Researcher: The target is a DUF3253 domain-containing protein from Chloroflexota: MPKPRKIRISDEAVFETILQLCAASWPDETVRPEDIAMTLYEPEWQALTKRIRLAVKQLAEAGHVQILRKGKPVSPDDFKGVYRVQLSDSFWHDTSDELITPAE

The starting binder is an antibody Fv: VH: QITLKESGPTLVKPTQTLTLTCTFSGFSVSATKIVLSWIRQPPGKALEWLASIAIRGIALYNPSLKSRLTVTKDTSKNQVVLTMTNMDPVDTATYYCARKVKYYFLYWGQGTLVTVSS VL: DIQMTQSPSSLSTSVGDRVTITCRASQDISNYLAWYQQKPGKAPKLLIYDATNLQSGVASRFSGSGSGTDFTFTISSLQPEDVATYFCQQGVKALTTFGQGTKLEIK

Structure prediction before any mutation:
């Protein structure tokens, strides 16, 4: 029987996978953490659940995604149980004041 | 100085694939806060947003056109590329690339007219 | 999608007159609205952002007001160089939408 190769999954790969899946589902669908995990490492995807939750929290705190429970946005500081993820509207906005001060 | 310039064919036959390139100067397309967009305008008609591309090459597409559109960044050339499949005469328009600043489009290319006809 | 409806679709008036163009959003967009000027054969030029703020280098005769769903663009005294089409744009959603435009002409 073939042995699975040892695979190192970087934090950057986790962030990129979250964002890419959310963009592919936009605007009509949301993304489950299980789908993110299976995309990253299908053989043992359950081992990634905690790591994905932490990455989702970090992306939500950075304004890139929002966390949904039962279709409603929830705080990244307190979300337990079943959740879904989607791109936030602020992901697509540069909030700097470049309109007042031209970019260099 | 920030500039954007569209390049590509000006005449395309129905069913062909359109490929347009936007070349940037005065900033890097790899910068983390930069959102670049493709917007088209049929002659005498309203602007229509086609797609935007943001950090890590993450793109969003107008849902009505999503199956026909692809946008990618080429950081080595400081370019963004739009591909639109199965062109039809109703797709005749001026195609713009633009840079989003805050919520709005401050920097625009000059636009390129693409005519789709036999 | 957020629909942006402008009124009127065209307007013909005299140099020195006050010009008013309205834009209505199909849902609340707070103050995330821009106004653009577009002359024939040219790309749009940003005039007003966040509903009321004049972009750098734009003449003071241009102004914007409103919030929520109803917005107004005003030219206090029309000049010959203001002949153009004017568009509103909502900025609250990543799915960007524009008004259909108001063509402004001088009698």
């Amino acid at each position: 029987m073939p042995k699975p190769r040892k695979i190192r999954i970087s934090d950057e790969a986790v962030f990129e996978t979250i964002l890419q899946l959310c963009a592919a589902s936009w605007p009509d669908e949301t993304v489950r953490p299980e789908d993110i995990a299976m995309t990253l490492y299908e053989p043992e995807w359950q081992a990634l659940t905690k790591r994905i939750r932490l990455a989702v929290k970090q992306l939500a705190e950075a304004g890139h995604v929002q966390i949904l429970r039962k279709g409603k946005p929830v705080s990244p500081d307190d979300f337990k149980g079943v959740y879904r993820v989607q791109l936030s509207d602020s992901f697509w906005h540069d909030t700097s004041d470049e309109l007042i001060t031209p970019a260099e | 100085q920030i500039t954007l310039k569209e390049s590509g064919p000006t005449l395309v036959k129905p069913t062909q694939t359109l490929t347009l390139t936007c070349t940037f100067s005065g900033f890097s397309v790899s910068a983390t806060k930069i959102v670049l967009s493709w917007i088209r305008q049929p002659p005498g008609k309203a602007l229509e947003w086609l797609a935007s591309i943001a950090i890590r090459g993450i793109a969003l597409y107008n849902p009505s056109l999503k199956s026909r559109l692809t946008v990618t960044k080429d950081t080595s050339k400081n370019q963004v590329v739009l591909t639109m499949t199965n062109m039809d005469p109703v797709d005749t328009a001026t195609y713009y690339c633009a840079r989003k600043v805050k919520y709005y489009f401050l920097y625009w290319g000059q636009g390129t007219l693409v005519t789709v006809s036999s | 999608d957020i629909q942006m409806t402008q009124s009127p679709s065209s307007l013909s008036t005299s140099v020195g007159d006050r010009v008013t163009i309205t834009c209505r959003a199909s849902q609340d967009i707070s103050n995330y609205l821009a106004w653009y000027q577009q002359k024939p054969g040219k790309a749009p030029k940003l005039l007003i952002y966040d509903a009321t703020n004049l972009q750098s280098g734009v003449a003071s005769r241009f102004s914007g007001s409103g919030s929520g769903t109803d917005f107004t663009f005003t030219i206090s005294s029309l000049q010959p160089e203001d002949v153009a089409t004017y568009f509103c744009q909502q900025g609250v959603k990543a799915l960007t939408t524009f008004g259909q435009g108001t063509k402004l002409e001088i009698k």

What is the site like?

Modeller: The target's helices offer hydrophobic L19, L59, F91 and W92 alongside acidic E12 and E16. Its loops contribute W26, P27, H64 and much of the stretch from H93 to A103. Numbering runs sequentially along each chain, without an antibody scheme. All structures and outcomes here are computed predictions, untested by experiment.

Researcher: The starting Fv is our first template, the design to beat, and has no reliable pose from which to read contacts. Is VH L60Y, in CDR-H2, expected to enhance or reduce affinity?

Modeller: It is expected to reduce it, so leucine stays. The pose remains uncertain, leaving no contacts to explain why.

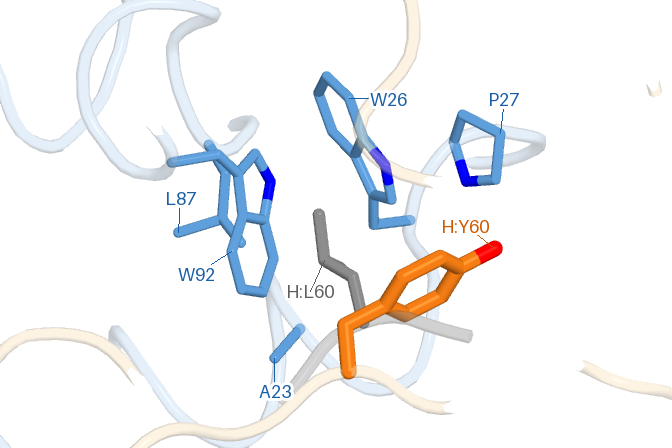
VH L60Y, with the old side chain gray, the new one orange, and target A23, W26, P27, L87 and W92 blue. Throughout, dashed lines are the polar contacts of just the one model drawn; the text goes by what most predictions agree on, which may be fewer bonds.

Researcher: VH K100, in CDR-H3, likewise has no dependable contacts. Can you tell me whether K100H improves or worsens binding?

Modeller: It improves predicted binding, and this design becomes the template. The histidine rests against target W92 and hydrogen-bonds to its backbone. A largely uncharged residue may suit this aromatic neighbourhood better than lysine.

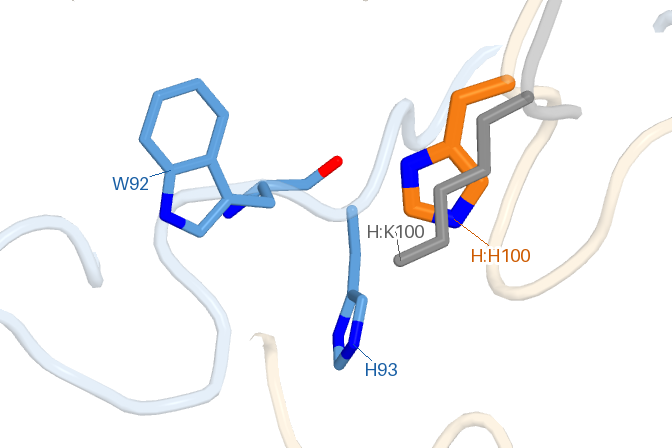
VH K100H beside target W92 and H93.

Researcher: VL V92, in CDR-L3, only grazes target D89 and H93. Is the V92F variant a stronger binder?

Modeller: No, it is predicted to bind about as well, so valine stays. Phenylalanine merely brushes target D89, suggesting the extra bulk finds little use. VH H100 loses its contacts with target W92 at no evident cost, so those alone may not explain the histidine's benefit.

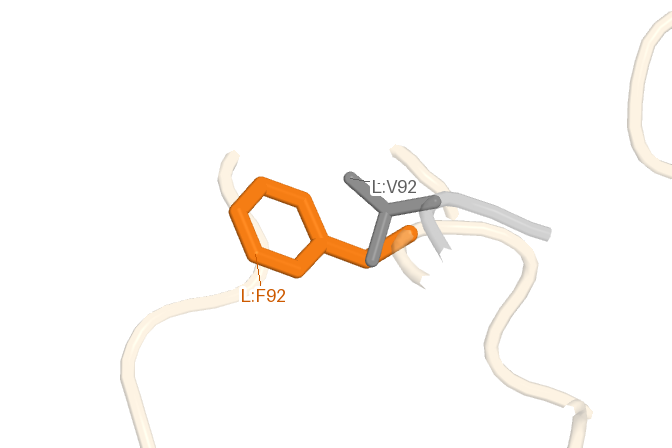
VL V92F, with no target residue close enough to draw.

Researcher: In CDR-H2, VH I53 skims target W92, and VH A59 skims target A23 and W92. VL S56, in CDR-L2, just reaches target T101. Will VH I53V, VH A59E and VL S56Y together let the binder engage more strongly?

Modeller: No, about as strongly in the prediction, and the template stands. VL Y56 leans on target P102, VH V53 has no steady contact, and VH E59 grazes target A23. VH L60 loses target L87, and VH H100 its hydrogen bond. Gains and losses may cancel.

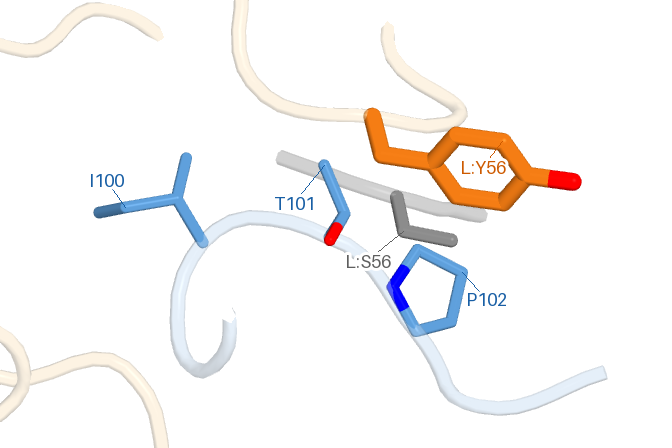
VL S56Y near target I100, T101 and P102.

Researcher: VH K33, in CDR-H1, lightly touches target D94 and T95, as VL V92 does target D89 and H93. With VH K33N and VL V92F, does the binder become less sticky?

Modeller: No, it is modelled as about equally sticky, and neither change is kept. Both new residues remain marginal, the asparagine by target D94 and T95 and the phenylalanine by H93, which may be why little changes. VH H100 stops packing against target W92.

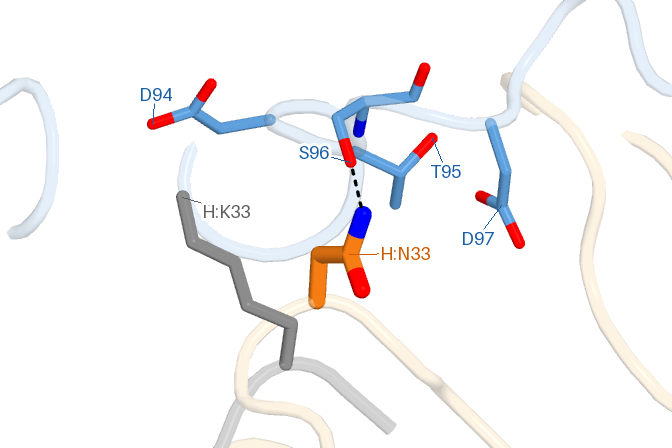
VH K33N near target D94, T95, S96 and D97.

Researcher: VH L60 lies against target A23, W26, L87 and W92, while VH H100 packs and hydrogen-bonds with target W92. Are VH L60I and H100M together expected to enhance or reduce affinity?

Modeller: They are expected to enhance it, and both enter the template. Isoleucine keeps those partners except target L87, while methionine settles against target H93. Nonpolar side chains of these shapes may fit better, though neither change can be credited separately.

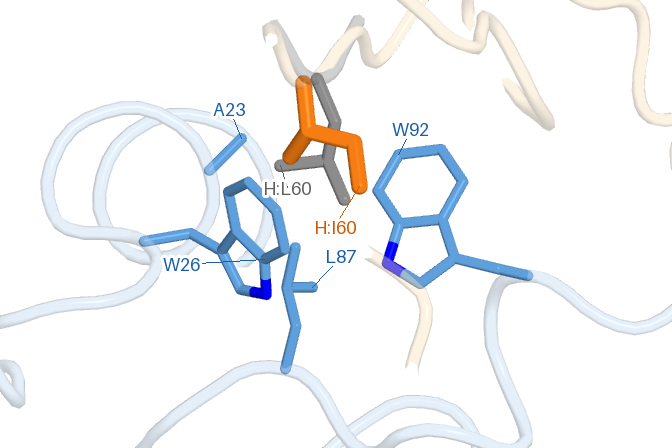
VH L60I among target A23, W26, L87 and W92.

Researcher: VH K33 still grazes target D94 and T95. VH I55, in CDR-H2, contacts target H64 and F91, and VH V101, in CDR-H3, contacts target E98 and L99. Does combining VH K33N, I55W and V101I improve or worsen binding?

Modeller: It improves computed binding, and all three carry forward. Tryptophan spans target L19, L59, H64 and F91, isoleucine adds target I100, and asparagine now packs and hydrogen-bonds with target D94. Elsewhere, VL K93 gains target W26 and P27, while VH W49, S52 and I60 each lose a contact. Broader hydrophobic coverage plausibly helps, but the contributions cannot be separated.

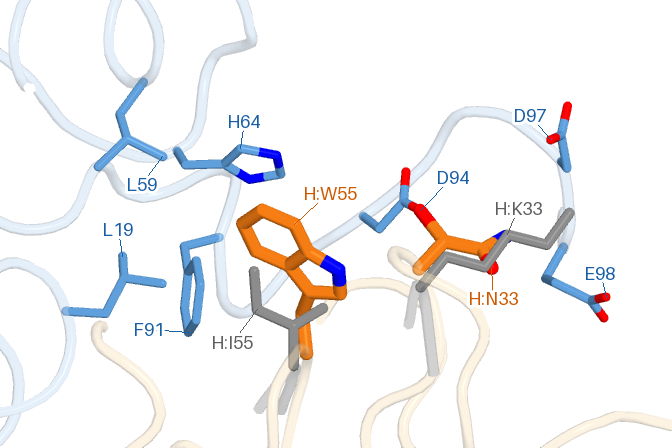
VH I55W and K33N with target L19, L59, H64, F91 and D94.

Researcher: VH N33 now holds target D94. VL K93, in CDR-L3, lies against target W26 and P27, with a backbone hydrogen bond to W26. Is the design with VH N33R and VL K93Y a stronger binder?

Modeller: No, it is predicted to be far weaker, so the template stays. Arginine only skims target H93, D94 and T95, tyrosine hardly reaches target W26, and VL L95 loses target P27. Giving up two hydrogen-bonded contacts probably outweighs some new packing elsewhere, though either change could dominate.

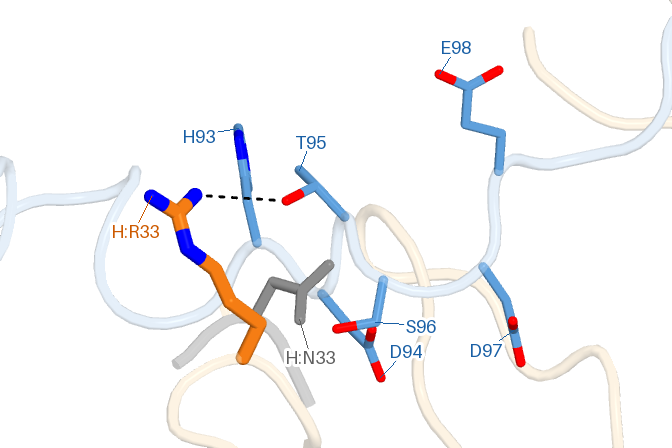
VH N33R beside the target stretch from H93 to E98.

Researcher: VH S52, in CDR-H2, makes glancing contact with target W92. Will S52I let the binder engage more strongly?

Modeller: No, less strongly by prediction, so serine remains. Isoleucine does pack against target W92, but VL K93 loses its hydrogen bond to target W26 and its contact with P27. The added bulk may disturb the neighbouring fit.

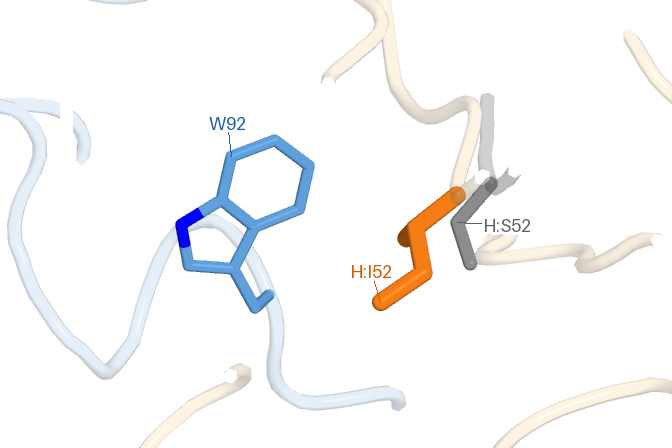
VH S52I next to target W92.

Researcher: VH A54, also in CDR-H2, nestles against target F91 and W92. With A54S, does the binder become less sticky?

Modeller: Yes, it is modelled as far less sticky, and alanine stays. Serine meets the same two residues, but VH W55 loses target L19 and F91, and VL K93 its hydrogen bond. A hydroxyl is probably costly to bury against these rings and may unsettle the adjacent tryptophan.

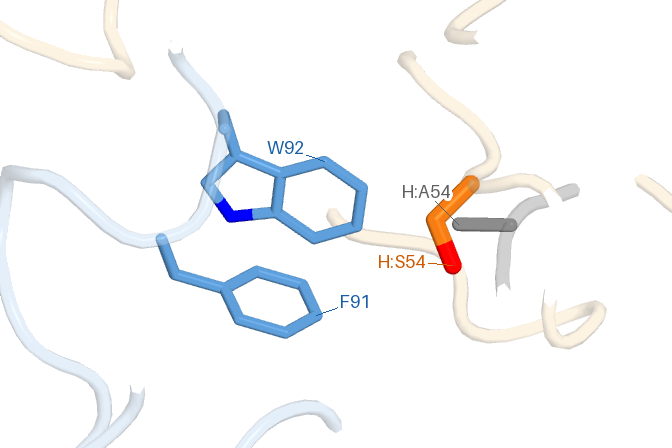
VH A54S against target F91 and W92.

Researcher: VH I58, in the same loop, covers target L19, Q20 and F91. Is I58T expected to enhance or reduce affinity?

Modeller: It is expected to reduce it greatly, so the template is unchanged. Threonine keeps only target F91, and the hydrogen bonds from VH N33 and VL K93 disappear. A smaller, more polar side chain seems unable to cover this hydrophobic patch.

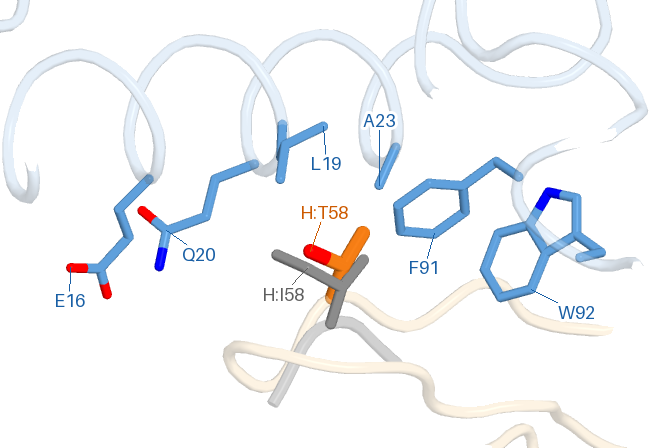
VH I58T with target L19, Q20, F91 and their neighbours.

Researcher: VH R56, again in CDR-H2, forms salt bridges with target E12 and E16 and rests on L19. Can you tell me whether R56H improves or worsens binding?

Modeller: It worsens predicted binding, so arginine stays. Histidine packs and hydrogen-bonds with target E16 and makes a backbone hydrogen bond to Q20, but both salt bridges go, as do the VH N33 and VL K93 hydrogen bonds. The acidic pair likely prefers arginine's reach and charge.

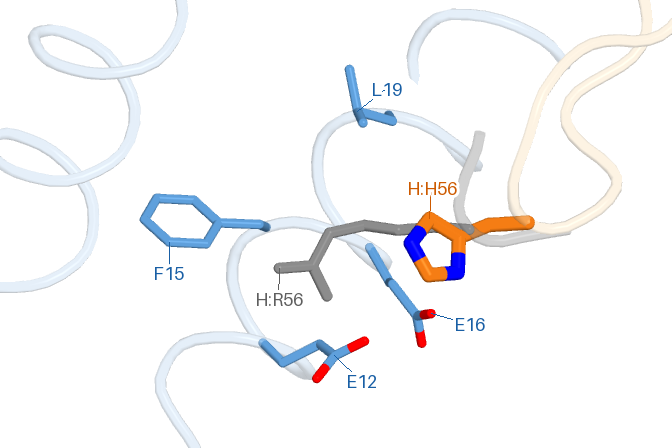
VH R56H near target E12, F15, E16 and L19.

Researcher: VH I101 lies along target E98, L99 and I100. Is the I101R variant a stronger binder?

Modeller: No, it is computed to be weaker and is not kept. Arginine forms a salt bridge with target D97, but the old packing vanishes and the pose shifts. An ion pair apparently cannot replace that nonpolar contact.

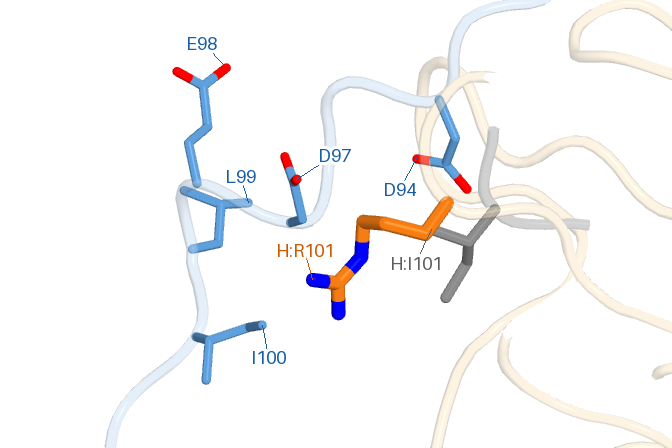
VH I101R with target D94, D97, E98, L99 and I100.

Researcher: VH R99, in CDR-H3, has no lasting contact with the target. Will R99Y let the binder engage more strongly?

Modeller: No, it is predicted to engage less strongly, so arginine remains. Tyrosine finds no steady partner either, so direct contacts do not explain this. VH N33 and VL K93 again lose their hydrogen bonds, perhaps through a change in loop shape.

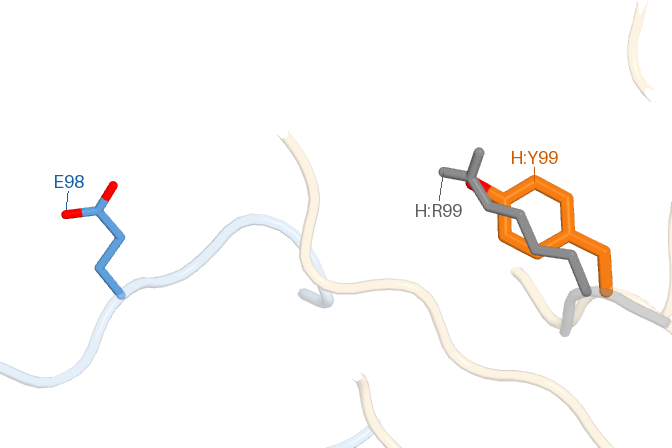
VH R99Y with target E98.

Researcher: VL G91, in CDR-L3, scarcely meets target H93. With G91S, does the binder become less sticky?

Modeller: No, it is expected to become stickier, and the change is kept. VL S91 makes a backbone hydrogen bond to target H93. Serine is less flexible than glycine and may steady the loop for that bond.

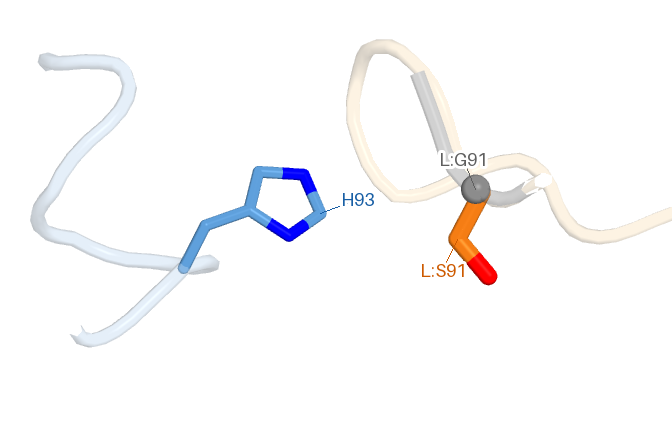
VL G91S beside target H93.

Researcher: Which design is best overall?

Modeller: The one carrying VH K33N, I55W, L60I, K100M and V101I with VL G91S: VH: QITLKESGPTLVKPTQTLTLTCTFSGFSVSATNIVLSWIRQPPGKALEWLASIAWRGIAIYNPSLKSRLTVTKDTSKNQVVLTMTNMDPVDTATYYCARMIKYYFLYWGQGTLVTVSS VL: DIQMTQSPSSLSTSVGDRVTITCRASQDISNYLAWYQQKPGKAPKLLIYDATNLQSGVASRFSGSGSGTDFTFTISSLQPEDVATYFCQQSVKALTTFGQGTKLEIK

It is predicted to bind far better than the start, with moderate confidence in the modelled interface.

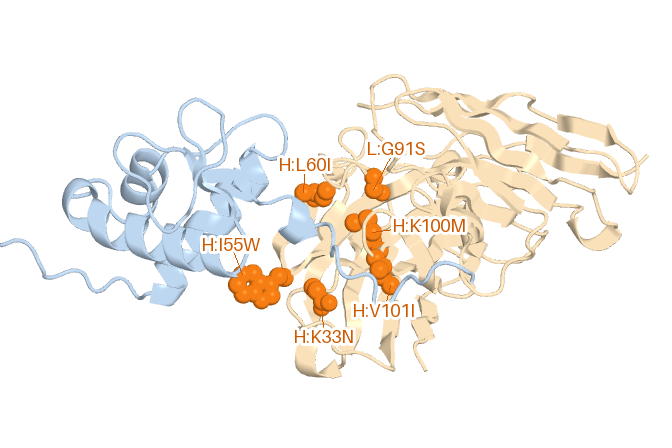
The final complex, with the target pale blue, the binder pale orange and side chains that differ from the start as orange spheres.

Researcher: What does this target want from a binder?

Modeller: The predictions favor a hydrophobic CDR-H2 face over target L19, F91 and W92: small VH A54, aliphatic I58 and I60, and broad aromatic W55, flanked by positive R56 reaching target E12. Along the target loop from H93 to I100, they favor nonpolar VH M100 and I101, with hydrogen bonds from VH N33 and VL S91. VL K93 holds target W26 and P27. Support for VH N33, W55, I60 and M100, and for VL K93, comes only from combined changes.

The predictions argue most strongly against polar replacements at VH 54 and 58, and against pairing VH N33R with VL K93Y. They also discourage bulk at VH 52, replacing VH R56 or the non-contacting R99, and trading the packing at VH 101 for a salt bridge.